Nanobody variants against ribonuclease VapC

The target is ribonuclease VapC from Rhizobiaceae. Its site consists of several helical stretches and adjoining loops, with hydrophobic, polar and charged side chains.

Target sequence: MLKYLLDTNVVSELRKVGDGKADANVTKWVGAQDSNDLFISAITILEIERGILTIQRRDAAQGSRLRGWMDSRVRPEFAERVLPIDDAIATRCAHLHIPDRRNEADALIAATALVHGLTVVTRNVQDFDDTGVIVVDPWQD

Starting nanobody (VHH) sequence: QLQLVESGGGLVQAGGSMRLSCAASRNISGFDMGWHRQAPGKQRELVAKIYALITDYADSVKGRFTISRDNTKNTVYLQMNSLKVEDTAVYYCAAEDKRDRETYWGQGTQVTVSS

Here is the predicted structure of the unmutated complex.
């Protein structure tokens, strides 16, 4: 039974479902899964919250829409399925920075997936090259 | 076994609003949750469904009905606004487990919209 760690770009794409603008392959892929098998990282929470706060400074109306989406959809959906960064994940993440540093958020997400035995779901497959993580691109058929 | 109990139905005047609740006997995280309705002499039809980050609505209720859920309370809601006589039906809460493809149903709650 496969379990999945959704990268932030997948969660952000699903915001567009209400407007009919979400990628059809992504919507179909996510809709086919058992929701109990879908997880997100605390890093994804960080990225979404930071994005909302950034937008709120320059576009209050859009910020309010995104806050509504975060609070009424994302957080209730993943209330039991947000994975924290703990000692095991931090330790694994350190190994991913050797020999070469990589993007910190990507490394933490990869380490989370490795520690928990999850497949990462993302548009940016190349960001996880050489991490040992199994990756799925839901934009592809 | 998952048990579902609907509440909040009753009599309401056309143009009014009503909120249905569906209490689950255990954790509903990961289930595809939905509301169906059955008018007298008609087949049961899907009204609204919520799964993952996706909501789907029947065309007849789009813009008037909103499905939501609170996993901390194991409860699903259906907010019904701008009610019409045609919305009169027994409303059923449904939970689908994709792994076993079983659908669990509540007993239903009557909604009657009078003009």
């Amino acid at each position: 039974m496969l379990k999945y760690l959704l990268d932030t770009n997948v969660v952000s794409e699903l915001r567009k479902v209400g407007d009919g603008k979400a990628d059809a392959n992504v919507t179909k892929w996510v809709g086919a899964q058992d929701s109990n098998d879908l997880f997100i990282s605390a890093i994804t929470i960080l990225e979404i919250e930071r994005g909302i706060l950034t937008i709120q400074r320059r576009d209050a109306a859009q910020g309010s829409r995104l806050r509504g989406w975060m609070d009424s959809r994302v957080r209730p959906e993943f209330a039991e399925r947000v994975l924290p960064i703990d000692d095991a994940i931090a330790t694994r993440c350190a190994h991913l920075h050797i020999p070469d540093r990589r993007n910190e958020a990507d490394a933490l997400i990869a380490a989370t997936a490795l520690v928990h035995g999850l497949t990462v779901v993302t548009r940016n497959v190349q960001d996880f090259d050489d991490t040992g993580v199994i990756v799925v691109d839901p934009w592809q058929d | 076994q998952l048990q579902l109990v609907e509440s909040g139905g009753g009599l309401v005047q056309a143009g009014g609003s009503m909120r249905l609740s569906c209490a689950a006997s255990r954790n509903i995280s990961g289930f595809d949750m939905g509301w169906h309705r059955q008018a007298p002499g008609k087949q049961r039809e899907l009204v609204a469904k919520i799964y993952a980050l996706i909501t789907d609505y029947a065309d007849s209720v789009k813009g008037r009905f909103t499905i939501s859920r609170d996993n901390t309370k194991n409860t699903v809601y259906l907010q019904m606004n701008s009610l019409k006589v045609e919305d009169t039906a027994v409303y059923y809460c449904a939970a689908e487990d994709k792994r076993d493809r079983e659908t669990y149903w509540g007993q239903g709650t009557q909604v009657t919209v009078s003009s």

All structures and binding effects described here come from prediction, and none is measured in a laboratory. Numbering runs sequentially along each chain and follows no antibody scheme. Each variant makes one swap in the best design so far and is compared with it.

1. Problem: What does G30->N do in the binder's CDR1? Solution: Predicted binding is reduced, so glycine stays. G30 lightly brushes target D34, S35, N36 and R81, and with asparagine the binder cannot be placed reliably. The larger side chain may crowd this spot.

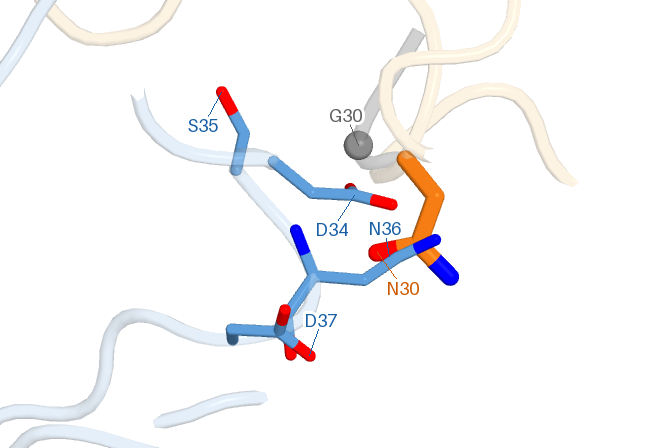
G30->N laid onto the earlier pose, with the old residue gray, the new one orange and target D34, S35, N36 and D37 blue. Only one of the repeated predictions is pictured each time, with dashes for its possible hydrogen bonds; only those that persist from model to model count as bonds in the text.

2. Problem: How does Y51->F fare in CDR2? Solution: The variant is a poorer predicted binder and is set aside. Y51 rests against target G31, while phenylalanine leaves the complex uncertain. The two side chains differ only by a hydroxyl, which suggests that this group matters.

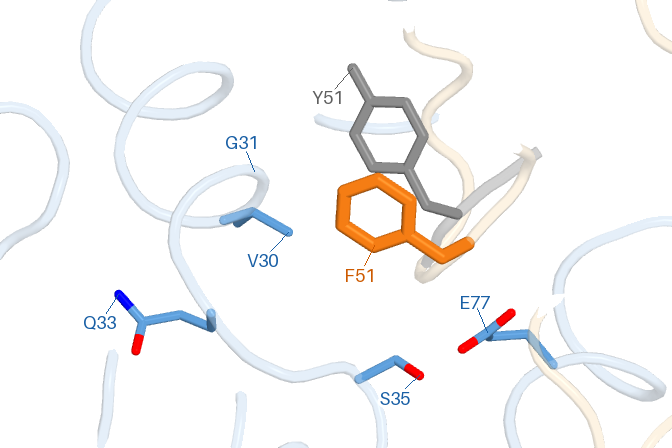
Y51->F with target V30, G31, Q33, S35 and E77.

3. Problem: What follows from G30->S in CDR1? Solution: Predicted binding is essentially unchanged, and glycine remains. Serine only grazes target S35 and N36, and binder A52 loses its backbone hydrogen bond to target S35. A small polar side chain seems tolerated in this design without adding anything.

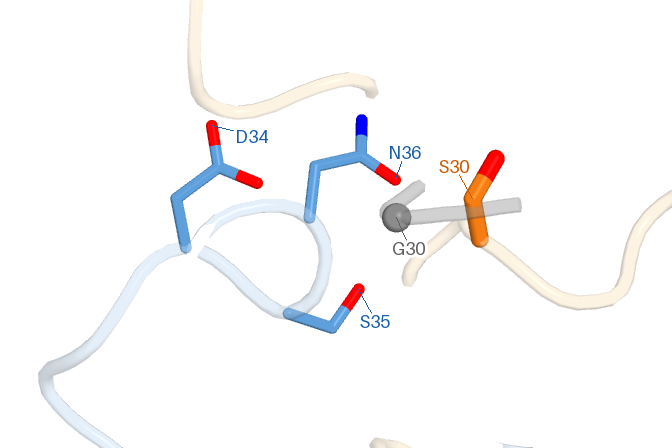
G30->S with target D34, S35 and N36.

4. Problem: What happens when D32->N removes a charge from CDR1? Solution: Computed binding stays about level, and the swap is not kept. Asparagine gives up a faint contact with target S35. Binder S29 and Y51 gain hydrogen bonds to the target stretch from Q33 to N36, while binder A52 and K98 lose bonds there, so the changes may cancel.

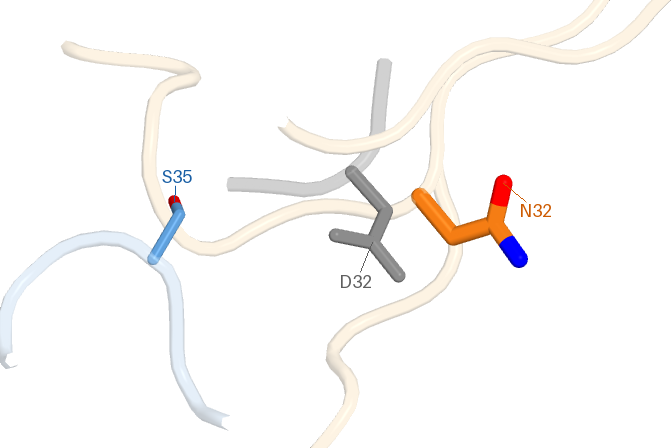
D32->N with target S35.

5. Problem: How does S29->V play out in CDR1? Solution: Predicted binding is improved, making this the best design so far. Serine only skims target N36 and R81, whereas valine nestles against N36 and hydrogen-bonds to it through the backbone. That closer fit appears to outweigh the loss of binder A52's bond to target S35.

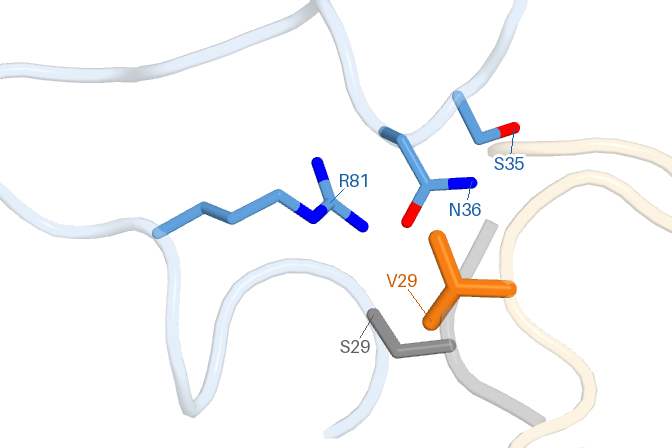
S29->V with target S35, N36 and R81.

6. Problem: What does Y51->N bring to CDR2? Solution: Computed binding goes down sharply, so tyrosine stays. Y51 now lies against target G31 and Q33 and hydrogen-bonds to the backbone of Q33 and S35. Asparagine yields no dependable pose, probably because it is too short to replace the ring and its hydroxyl.

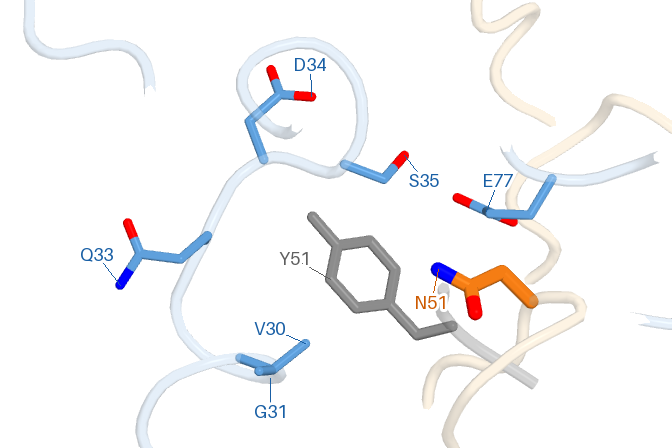
Y51->N with target G31, Q33, D34 and S35.

7. Problem: What is the effect of D100->T in CDR3? Solution: This is a better predicted binder, and the swap is carried forward. Neither residue keeps a steady contact with the target, so the effect looks indirect. Elsewhere, binder Y51 settles against target S35, and binder N71 gains a hydrogen bond with target P76, backbone to backbone.

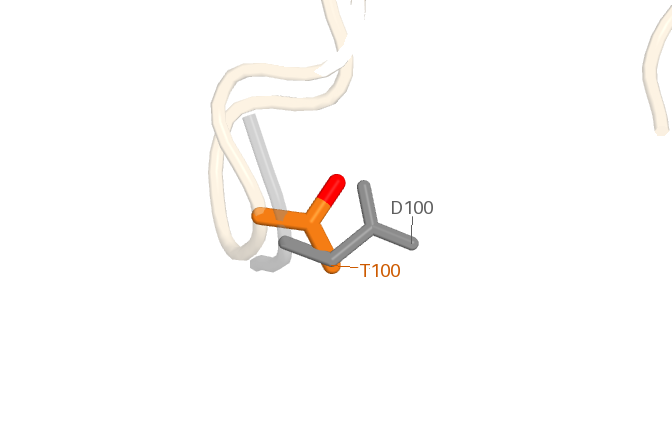
D100->T, with no target residue near enough to draw.

8. Problem: With V29 and T100 in the binder, what does G30->N do? Solution: Computed binding goes down, and glycine is retained. Asparagine presses against target D34, where glycine only brushes D34 and N36. The added contact brings no benefit, perhaps because the binder's loop must adjust to make room.

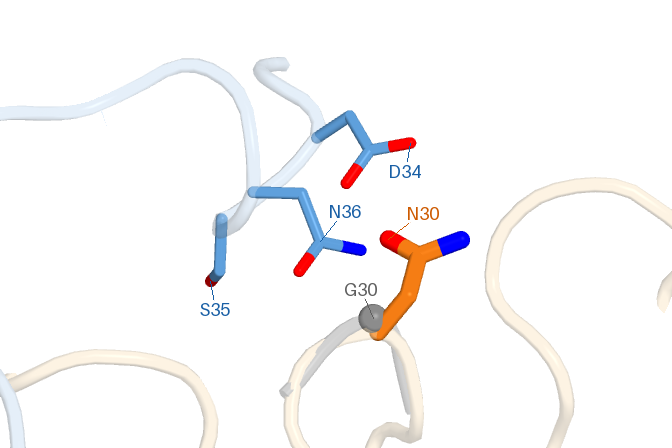
G30->N with target D34, S35 and N36.

9. Problem: How does CDR2 respond to I54->R? Solution: The variant is a far poorer predicted binder and is dropped. I54 sits against target T27 and V30, and with arginine the binder's placement is uncertain. A long, charged side chain probably suits this largely nonpolar helical patch badly.

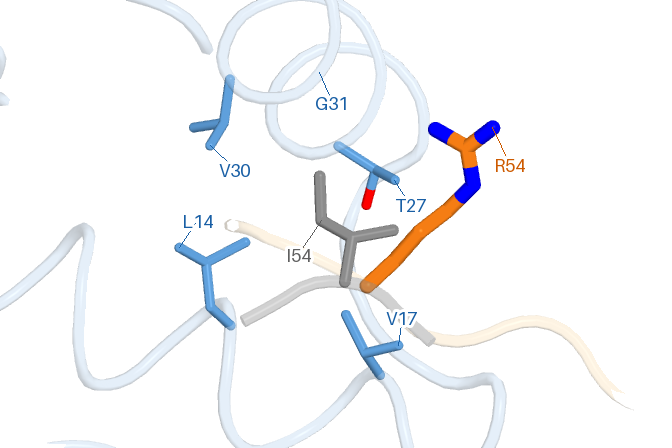
I54->R laid onto the earlier pose, with target L14, V17, T27, V30 and G31.

10. Problem: What comes of I50->Q in CDR2? Solution: Predicted binding is greatly reduced, so isoleucine stays. I50 has no steady target contact, and glutamine only grazes target R73. The pose shifts, however, taking binder V29 off target S35 and N36 and bringing binder D32 near the like-charged target E77. I50 may support the shape of CDR2 from within.

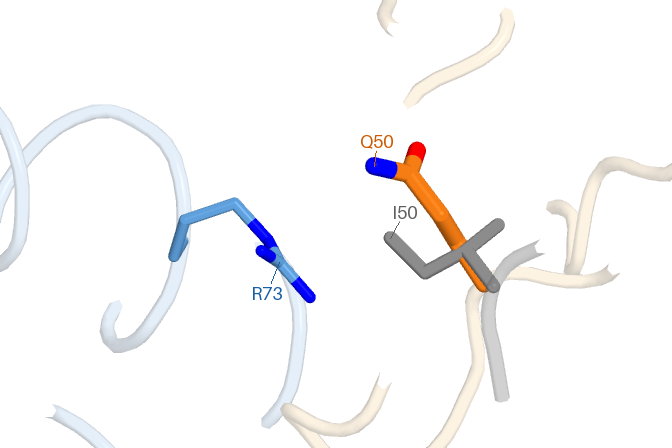
I50->Q with target R73.

11. Problem: What happens with Y51->E in CDR2? Solution: Computed binding goes down steeply, and the swap is discarded. Tyrosine contacts target G31, Q33 and S35 and bonds to the backbone there, while glutamate gives no trustworthy pose. It lacks the ring and normally cannot donate a hydrogen bond, which may explain the drop.

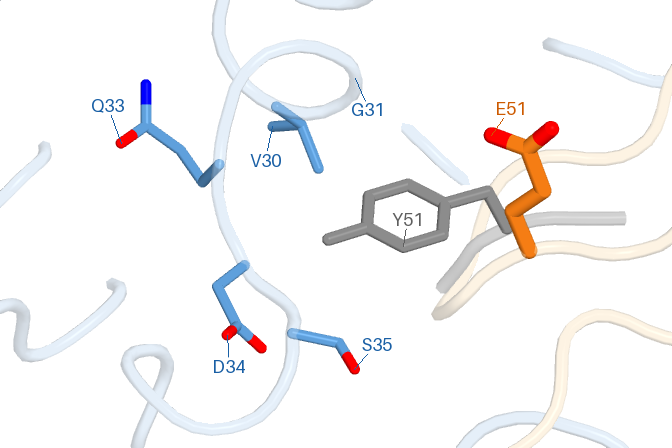
Y51->E with target V30, G31, Q33, D34 and S35.

12. Problem: How does R99->H fare in CDR3? Solution: It gives a poorer predicted binder, and arginine remains. R99 forms a salt bridge with target D34. Histidine still touches and hydrogen-bonds to D34, but it is mostly uncharged and so probably a weaker partner for the carboxylate.

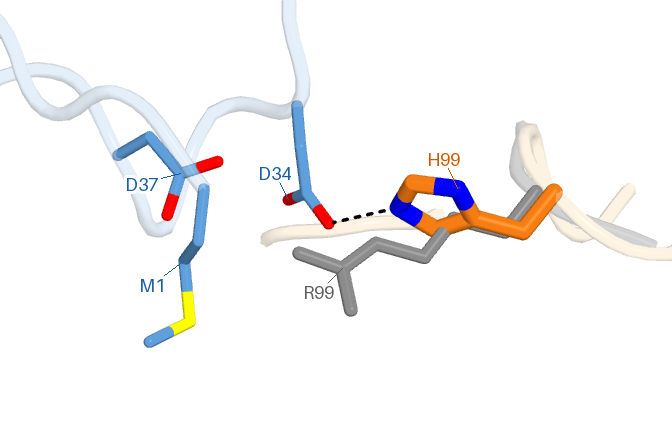
R99->H with target M1, D34 and D37.

13. Problem: What does V29->D do in CDR1? Solution: Predicted binding is much reduced, so valine stays. V29 fits against target S35 and N36, whereas aspartate leaves the binder without a reliable position. Shielding a charge from water in this close contact is likely to be costly.

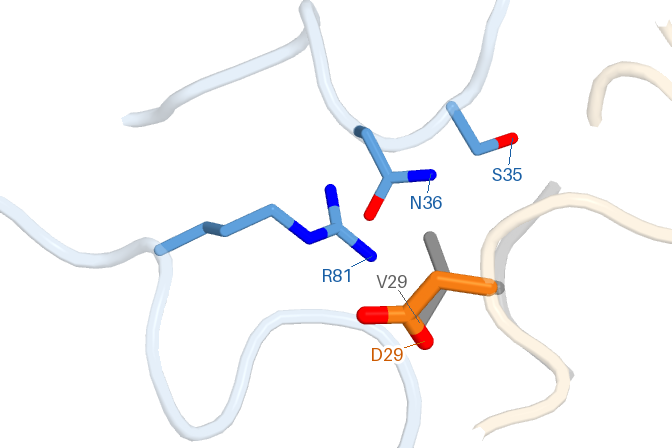
V29->D laid onto the earlier pose, with target S35, N36 and R81.

14. Problem: What follows from D32->M in CDR1? Solution: The variant is a far better predicted binder and becomes the best design so far. Neither residue contacts the target steadily, but binder V29 and G30 gain backbone hydrogen bonds to target N36 and S35, respectively. Binder R69 loses its salt bridge with target E77. Asparagine made little difference here earlier, so methionine may help by settling CDR1, beyond simply removing a charge.

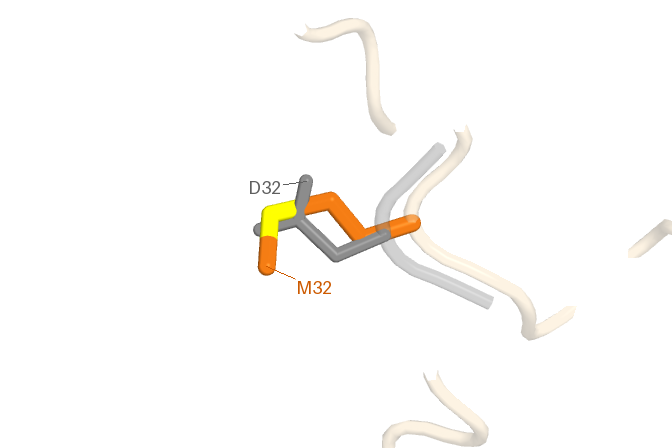
D32->M, with no target residue near enough to draw.

15. Problem: What is the effect of Y51->G in CDR2? Solution: Computed binding goes down a long way, and tyrosine is kept. Its contacts with target G31, Q33 and S35 vanish, and the binder takes a different pose, with glycine just reaching target E77. This suggests that tyrosine anchors the binder's orientation.

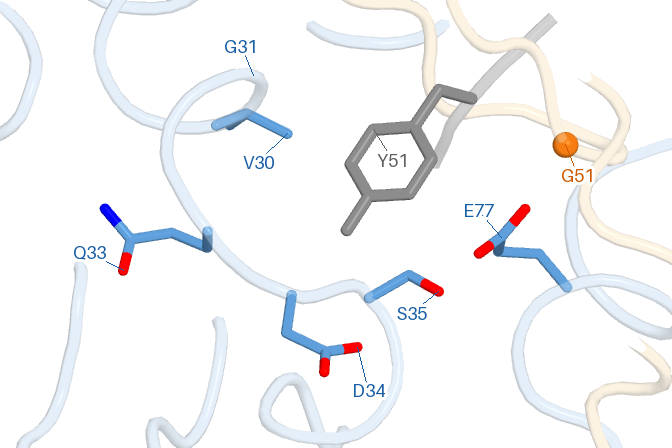
Y51->G with target G31, Q33, S35 and E77.

16. Problem: How does G30->A play out in CDR1? Solution: Predicted binding is strongly reduced, so glycine stays. G30's backbone hydrogen bond to target S35 gives way to faint contacts with D34 and N36. Binder V29 and I67 also lose backbone bonds to target N36 and R73, although binder R69 regains its salt bridge. Serine was tolerated before the G30 bond formed, so the loop may now sit too close for even a methyl group.

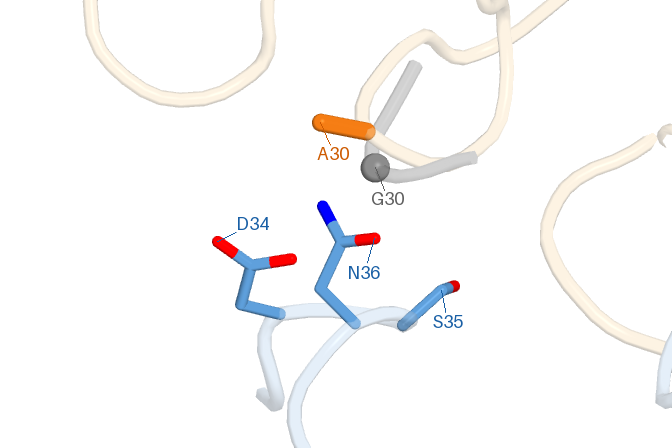
G30->A with target D34, S35 and N36.

17. Problem: What comes of L53->K in CDR2? Solution: The result is a far poorer predicted binder, and leucine remains. L53 tucks among target L14, R73, E77 and F78. With lysine the binder sits differently, and the new residue only skims target E80. The hydrophobic part of leucine's niche probably disfavors a charge.

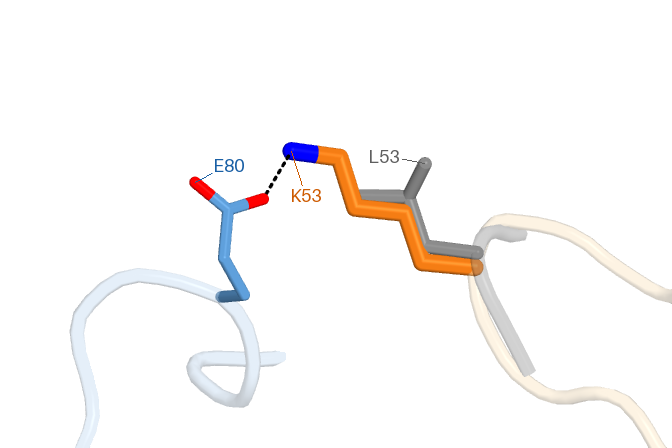
L53->K with target E80, the old binder laid onto the new pose.

The best design overall carries S29->V, D32->M and D100->T. It is a far better predicted binder than the start, and its interface is modelled with confidence.

Final sequence: QLQLVESGGGLVQAGGSMRLSCAASRNIVGFMMGWHRQAPGKQRELVAKIYALITDYADSVKGRFTISRDNTKNTVYLQMNSLKVEDTAVYYCAAEDKRTRETYWGQGTQVTVSS

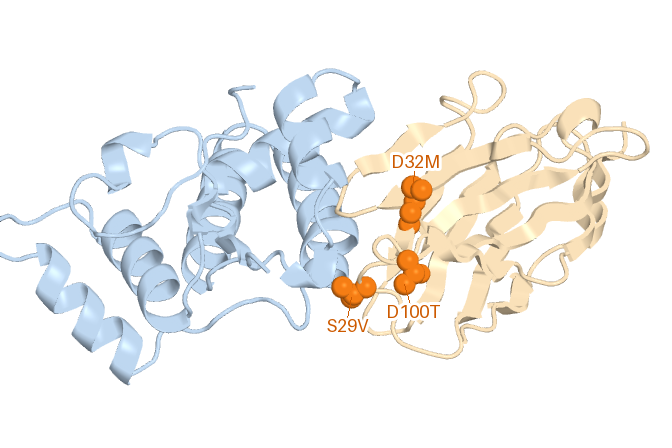
The final complex, with the target pale blue, the binder pale orange and the side chains that differ from the start as orange spheres.

Against this target, the predictions favor a binder with tyrosine at 51, its ring against target G31 and S35 and its hydroxyl available to the backbone of Q33 and S35. They favor hydrophobic side chains beside it, with L53 against target L14 and F78, and I54 against target T27 and V30. In CDR1, valine at 29 and glycine at 30 make backbone hydrogen bonds to target N36 and S35. In CDR3, a positively charged R99 pairs with target D34.

Binder M32 and T100 are favored over aspartates, apparently through indirect effects. Binder K98 and framework residues I67, D70 and N71 add contacts with target G31, R73, P76 and E77, though no variant tests them. The predictions argue against replacing binder Y51, putting charges at 29, 53 or 54, making I50 polar, or adding a side chain at 30 once its backbone engages the target.